Side-chain edits in a minibinder against an Ignavibacteria HlyD family protein

The target is a protein from Ignavibacteria annotated as a HlyD family type I secretion membrane fusion protein, possibly a single domain of it. The site comprises a helical stretch rich in methionine and an adjoining region of polar loops. All effects on binding are estimated from structural models, and none has been checked by experiment.

Target sequence: MKILIVDDSARMRNMIKSMVRLKQKPQDTLEFFECSDGTDAINEYEKIHPDWLLMDIAMKNMNGLDASAIIKKRFPEAKIIIITNYDDAQFRLRALQSGIVHYILKENLNQIQEIINEPNLKRTF

Starting binder sequence: MLLYEKVGAEAEKLFKNGDDSEGIFEAYIYKFKSILKKEKLSEKNKEEVKKYIKRIEKMLKEFLNQ

Modelled complex:
């Protein structure tokens, strides 16, 4: 399983990787790819075609919601989880309008495993 | 049951089972700090949350020194 993590904090990316590994099945291969910029995320998605894209909103060059909307428009099959500090109704609505049904706060990283392990049964707003 | 109590029970279960790493310790420190910032807690409950943070920070420090 290939996971692309996009966040400008190396510490946050390490926390995310640790939380994803926590309930990894022993027989499953887990491969992480990392970016720190929304613009780079678009290019890396095209190269990697990850099974999951984990996207921060607040980045210096491109907002993660804008990057995710571009990716989702180009690749409607893209499985995107927004992971953010912002519990904001407008941001949740923008994600949903782009076809992104997974929105997690950075204090709730434990929810990532629930989504990845059962992607068709859960929606996190 | 208060949110910090639920989170504390979750963390204790993970650490008892040996599910401990730098990233896991940091994720739970982050979560408890967020609870202090966002939740309306009594001074007594704030002190309980601060105790969780200090305990996990000590565990992280010991983990890094192995």

The target's helical stretch presents Arg11, Met12, Met15, Ser18, Met19, Leu22 and Lys23. Beside it lie Asn85 and the segment from Lys106 to Asn110, which includes the acidic Glu107. The 66-residue binder meets this surface mainly through its second helix. Each variant is made from, and compared with, the best design so far, called the template.

The first variant combines Glu10→Thr and Glu26→Thr. Binder Glu10, in the first helix, grazes target Asn110, while Glu26, in the second, lies against target Arg11 and Met15 and forms a salt bridge with the arginine. The pair is predicted to be severely damaging and is dropped. No reliable binding pose emerges. Losing the charge opposite Arg11 is a plausible cause, although the edits cannot be separated.

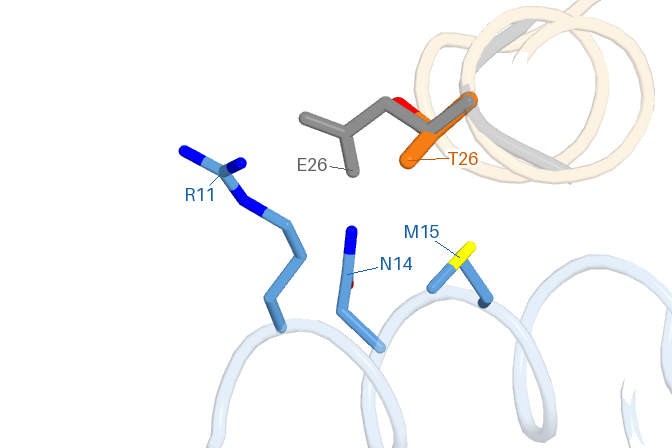
Glu26→Thr overlaid on the template's pose near target Arg11, Asn14 and Met15, with the old side chain gray, the new one orange and target residues blue. Each close-up shows one of several predicted models, with close polar atoms joined by dashes; the text goes by what most predictions agree on, which may be fewer bonds.

The next variant carries Glu26→Asp and Lys31→Gln. Binder Glu26 pairs with target Arg11, and Lys31, further along the second helix, hydrogen-bonds to target Asn108, Asn110 and the backbone of Glu107. This variant is predicted to bind more tightly and becomes the template. Asp26 keeps the salt bridge and the contact with Met15, so a shorter acid appears sufficient. Gln31 lies along target Glu107, Asn108 and Leu109, bonding to the Leu109 backbone. Elsewhere, binder Leu3 reaches Glu107 and Asn108, and binder Glu10 pairs with target Lys23. Either edit could account for the gain.

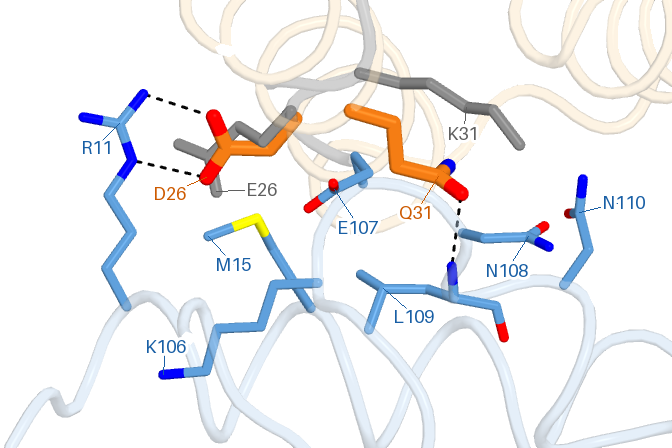
Lys31→Gln and Glu26→Asp with target Arg11, Met15 and Lys106 through Asn110.

Ile24→Gln is then paired with Ser34→Tyr, both in the second helix. Binder Ile24 rests on target Ser18, Met19 and Leu22, and Ser34 hydrogen-bonds to target Glu107. Binding is predicted to be much weaker, and the template stands. The model finds no dependable pose. A polar amide may suit the largely hydrophobic patch poorly, and a tyrosine ring may be too large for the space beside Glu107.

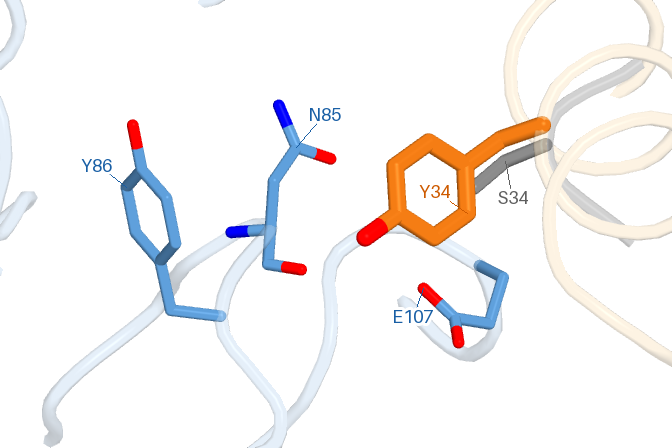
Ser34→Tyr overlaid on the template's pose near target Asn85, Tyr86 and Glu107.

Ile24→Gln appears again, now with Ile35→Leu. Binder Ile24 covers the patch around target Met19 and Leu22, while Ile35 touches target Glu107. This combination is predicted to be highly damaging and is discarded. The pose is again uncertain. Because both variants with Gln24 fare badly, the loss of a hydrophobic side chain there is the simplest explanation, though the glutamine is never tested alone.

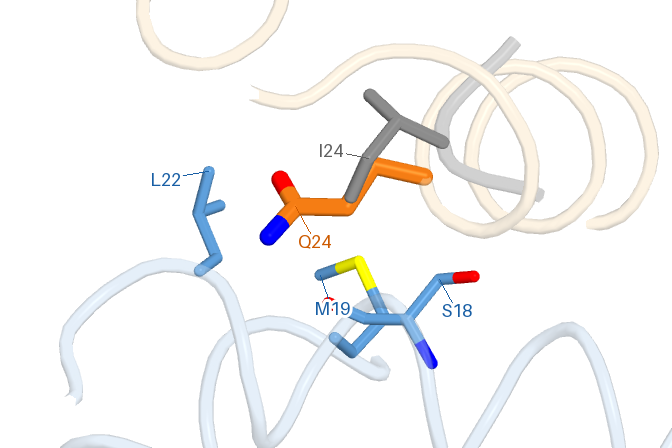
Ile24→Gln overlaid on the template's pose near target Ser18, Met19 and Leu22.

Another variant joins Ile24→Leu to Ile56→Phe. Binder Ile24 contacts target Ser18, Met19 and Leu22, whereas Ile56, in the third helix, has no persistent contact with the target. The variant is predicted to bind far more weakly and is not kept. Without a reliable pose, contacts offer no explanation. Leucine preserves hydrophobic character, so one possibility is that the larger phenylalanine disturbs the packing of the binder's own helices.

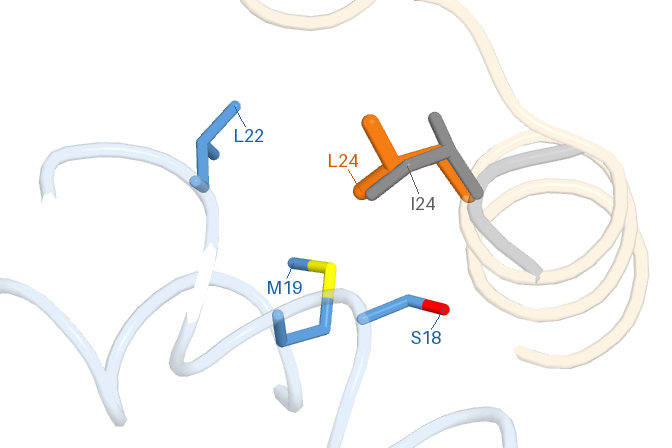
Ile24→Leu with target Ser18, Met19 and Leu22.

Glu39→Arg and Leu60→Lys follow. Binder Glu39, in the loop after the second helix, sits near the like-charged target Glu107, and Leu60, in the third helix, makes no steady target contact. Together the edits are predicted to be advantageous, and both enter the template. Arg39 forms a salt bridge with Glu107, while binder Lys38 gives up its own bridge to that residue and bonds to target Asn85. Replacing repulsion with attraction may help, but the edit is not isolated. Lys60 lies near the positive target Arg11, which suggests no direct benefit.

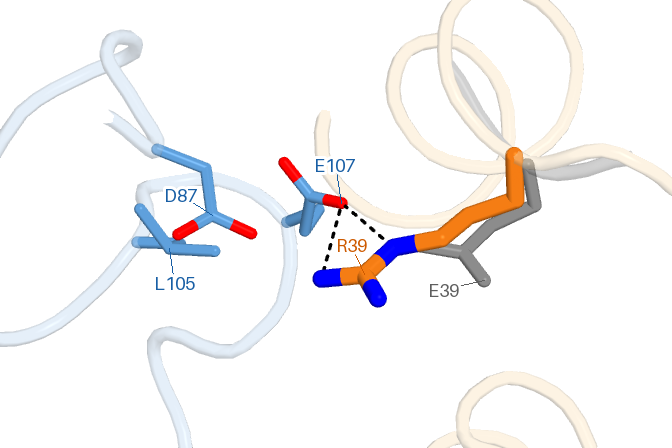
Glu39→Arg with target Asp87, Leu105 and Glu107.

Tyr28→Leu and Ile35→Val both shorten side chains on the second helix. Binder Tyr28 lies against target Met19 and hydrogen-bonds to Asn110, while Ile35 only brushes target Glu107. Much weaker binding is predicted, so neither edit is retained. No convincing pose is found. Tyr28 seems the likelier loss, since leucine has neither its reach nor its hydroxyl.

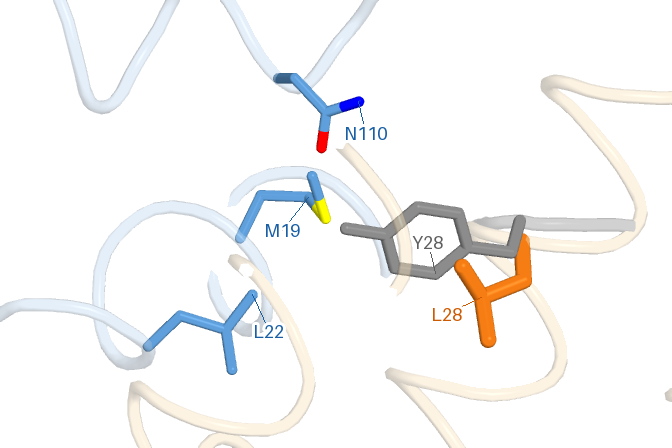
Tyr28→Leu overlaid on the template's pose near target Met19, Leu22 and Asn110.

Tyr30→Ser is tested with Lys38→His. Binder Tyr30 nestles against target Met12, Met15 and Lys106, and both it and Lys38 hydrogen-bond to target Asn85. The edits are predicted to be strongly damaging and are set aside. The binder adopts a different pose, in which Ser30 has no lasting target contact and His38 meets target Ala89 and the backbone of Asp87. Removing the ring and the links to Asn85 probably takes away an anchor for the second helix.

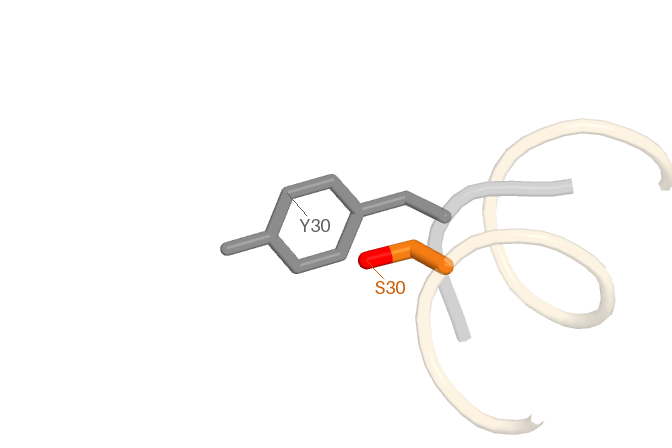
Tyr30→Ser, with the old binder overlaid on the new pose.

Gln31→Lys and Arg39→Glu restore two starting residues. Binder Gln31 bonds to the backbone of target Leu109 and Asn110, and Arg39 pairs with target Glu107. The double reversal is predicted to be tolerated, with binding essentially unchanged, and the template stays as it is. Lys31 bonds to target Asn108 and the Glu107 backbone, Glu39 makes no steady contact, and binder Ser34 regains its hydrogen bond to Glu107. This region seems to accept alternative polar arrangements, which cautions against crediting the earlier gains to Gln31 or Arg39.

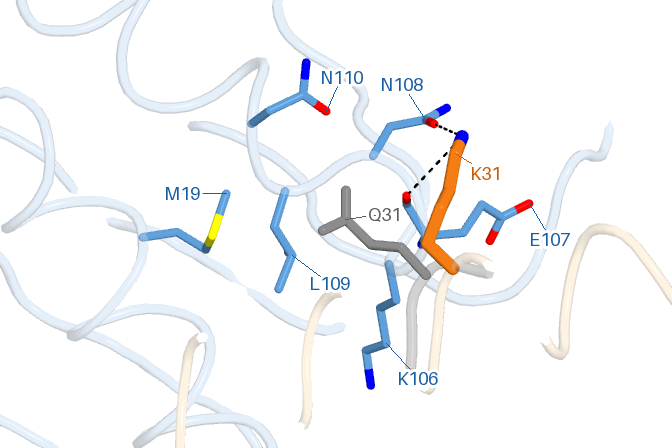
Gln31→Lys with target Met19 and Lys106 through Asn110.

Ile24→Leu returns alongside Ser34→Thr. Binder Ile24 sits on target Ser18, Met19 and Leu22, and Ser34 touches target Glu107. Tighter binding is predicted, and the variant becomes the template. Leu24 contacts Ser18 and Leu22, Thr34 stays against Glu107, and binder Lys38 recovers its salt bridge to Glu107. These modest changes do not show which edit helps. Leucine is evidently acceptable at position 24, pointing to Phe56 as the earlier problem, although the template has changed since then.

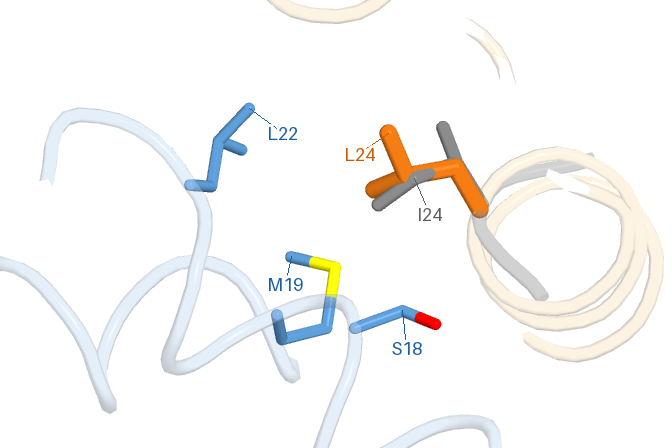
Ile24→Leu beside target Ser18, Met19 and Leu22.

Asp19→Ile is made alone, in the loop between the first two helices. Binder Asp19 touched target Leu22 in the starting design but has no steady target contact in the template. The edit is predicted to be advantageous and is carried forward. Ile19 makes no steady contact either, so the interface does not explain the gain. An effect on the loop's shape or charge is conceivable.

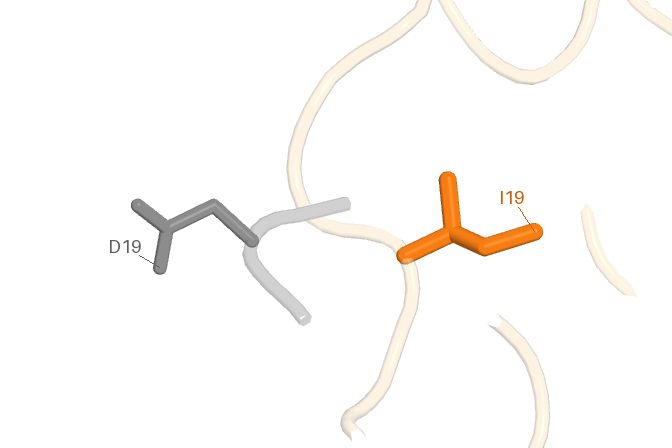
Asp19→Ile, with the old binder overlaid on the new pose.

Val7→Asp is combined with Asp26→Leu. Binder Val7, in the first helix, lightly touches target Glu107, Asn108 and Asn110, while Asp26 pairs with target Arg11 and contacts Met15. This variant is predicted to bind far more weakly and is rejected. It yields no trustworthy pose. Like threonine before it, leucine cannot form the salt bridge to Arg11, but Asp7 may also contribute by bringing negative charge near Glu107.

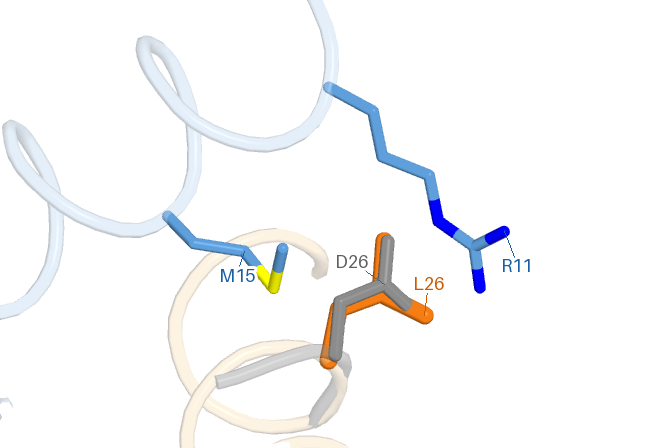
Asp26→Leu with target Arg11 and Met15.

Leu14→Asn alters a first-helix residue of the binder that rests on target Leu22. The edit is predicted to be damaging, though less so than the other losses, and is not adopted. Asn14 scarcely reaches Leu22, and binder Glu10 loses its salt bridge to target Lys23. New hydrogen bonds elsewhere apparently fail to make up for the hydrophobic contact between the leucines.

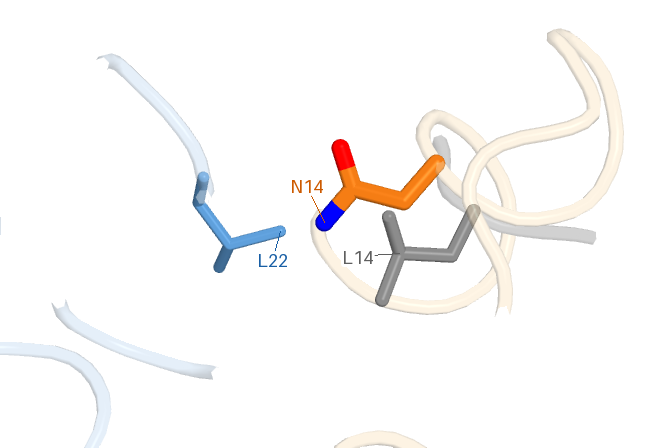
Leu14→Asn with target Leu22.

Leu3→Phe comes with Tyr28→Phe. Binder Leu3, early in the first helix, lies on target Glu107 and Asn108, and Tyr28 contacts target Met19 and bonds to Asn110. Predicted binding is much weaker, and the template is retained. Both phenylalanines keep the packing contacts, but the hydrogen bond to Asn110 disappears, as does the bridge from binder Glu10 to target Lys23. Together with the leucine variant at position 28, this suggests that the hydroxyl matters, although the added bulk of Phe3 could share the blame.

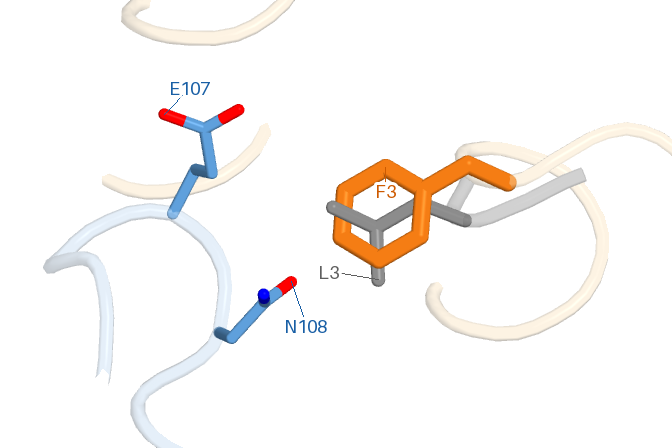
Leu3→Phe with target Glu107 and Asn108.

Val7→Trp enlarges a binder side chain that just grazes target Glu107, Asn108 and Asn110. By itself, it is predicted to be severely damaging and is dropped. Trp7 contacts Asn108, but binder Leu3 leaves the target and binder Glu10 no longer pairs with target Lys23. The large ring probably props the first helix out of position.

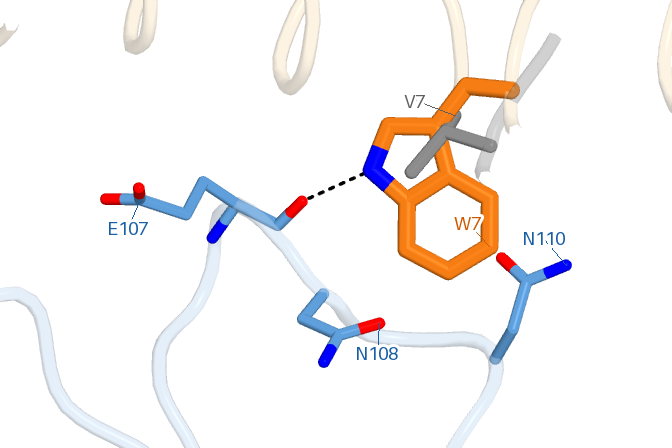
Val7→Trp with target Glu107, Asn108 and Asn110.

Ser21→Ala is paired with Ala27→Val. Binder Ser21, in the loop before the second helix, hydrogen-bonds to target Ser18, and Ala27 fits against target Met15 and Met19. The variant is predicted to bind much more weakly and is not kept. Ala21 has no steady contact, and although Val27 still touches both methionines, the pose shifts and binder Leu3 and Glu10 lose their usual partners. The missing hydrogen bond, crowding by the branched valine, or both may be responsible.

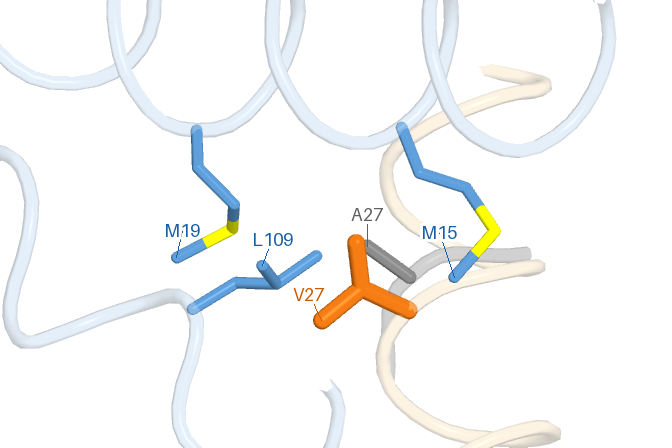
Ala27→Val with target Met15, Met19 and Leu109.

The best design overall is the template established by Asp19→Ile, which also carries Ile24→Leu, Glu26→Asp, Lys31→Gln, Ser34→Thr, Glu39→Arg and Leu60→Lys. It is predicted to bind far more tightly than the starting design, and its interface is modeled with confidence.

Final binder sequence: MLLYEKVGAEAEKLFKNGIDSEGLFDAYIYQFKTILKKRKLSEKNKEEVKKYIKRIEKMKKEFLNQ

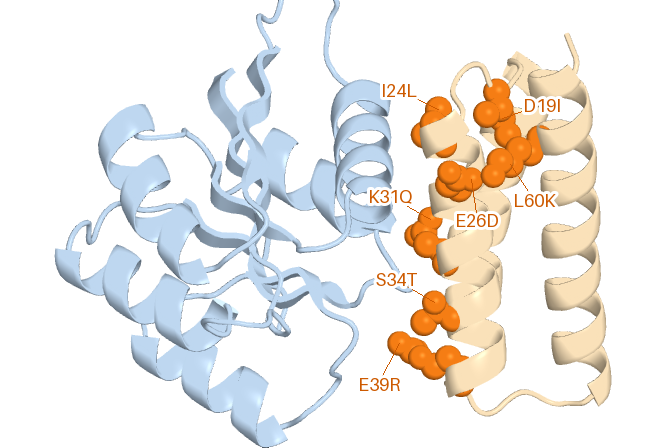
The whole final complex, with the target pale blue, the binder pale orange and side chains that differ from the start shown as orange spheres.

For this target, the predictions favor hydrophobic cover of its helical stretch, bordered by specific polar contacts. On the binder, that means leucine at 14 against target Leu22, leucine or isoleucine at 24 over Met19 and Leu22, and a small residue at 27 against Met15 and Met19. Tyrosines at 28 and 30 combine methionine packing with hydrogen bonds to target Asn110 and Asn85. Acids at binder positions 26 and 10 face target Arg11 and Lys23, and serine at 21 bonds to target Ser18. Around target Glu107 there is more freedom, with glutamine or lysine at 31, serine or threonine at 34, and basic residues at 38 and, optionally, 39. Isoleucine is favored at 19 for reasons the contacts do not reveal.

The clearest things to avoid, each predicted from a single edit, are asparagine at binder position 14 and tryptophan at 7. Paired edits argue less directly against glutamine at 24, an uncharged residue at 26, removal of either tyrosine or of Ser21, and added bulk at 3, 27, 34 or 56.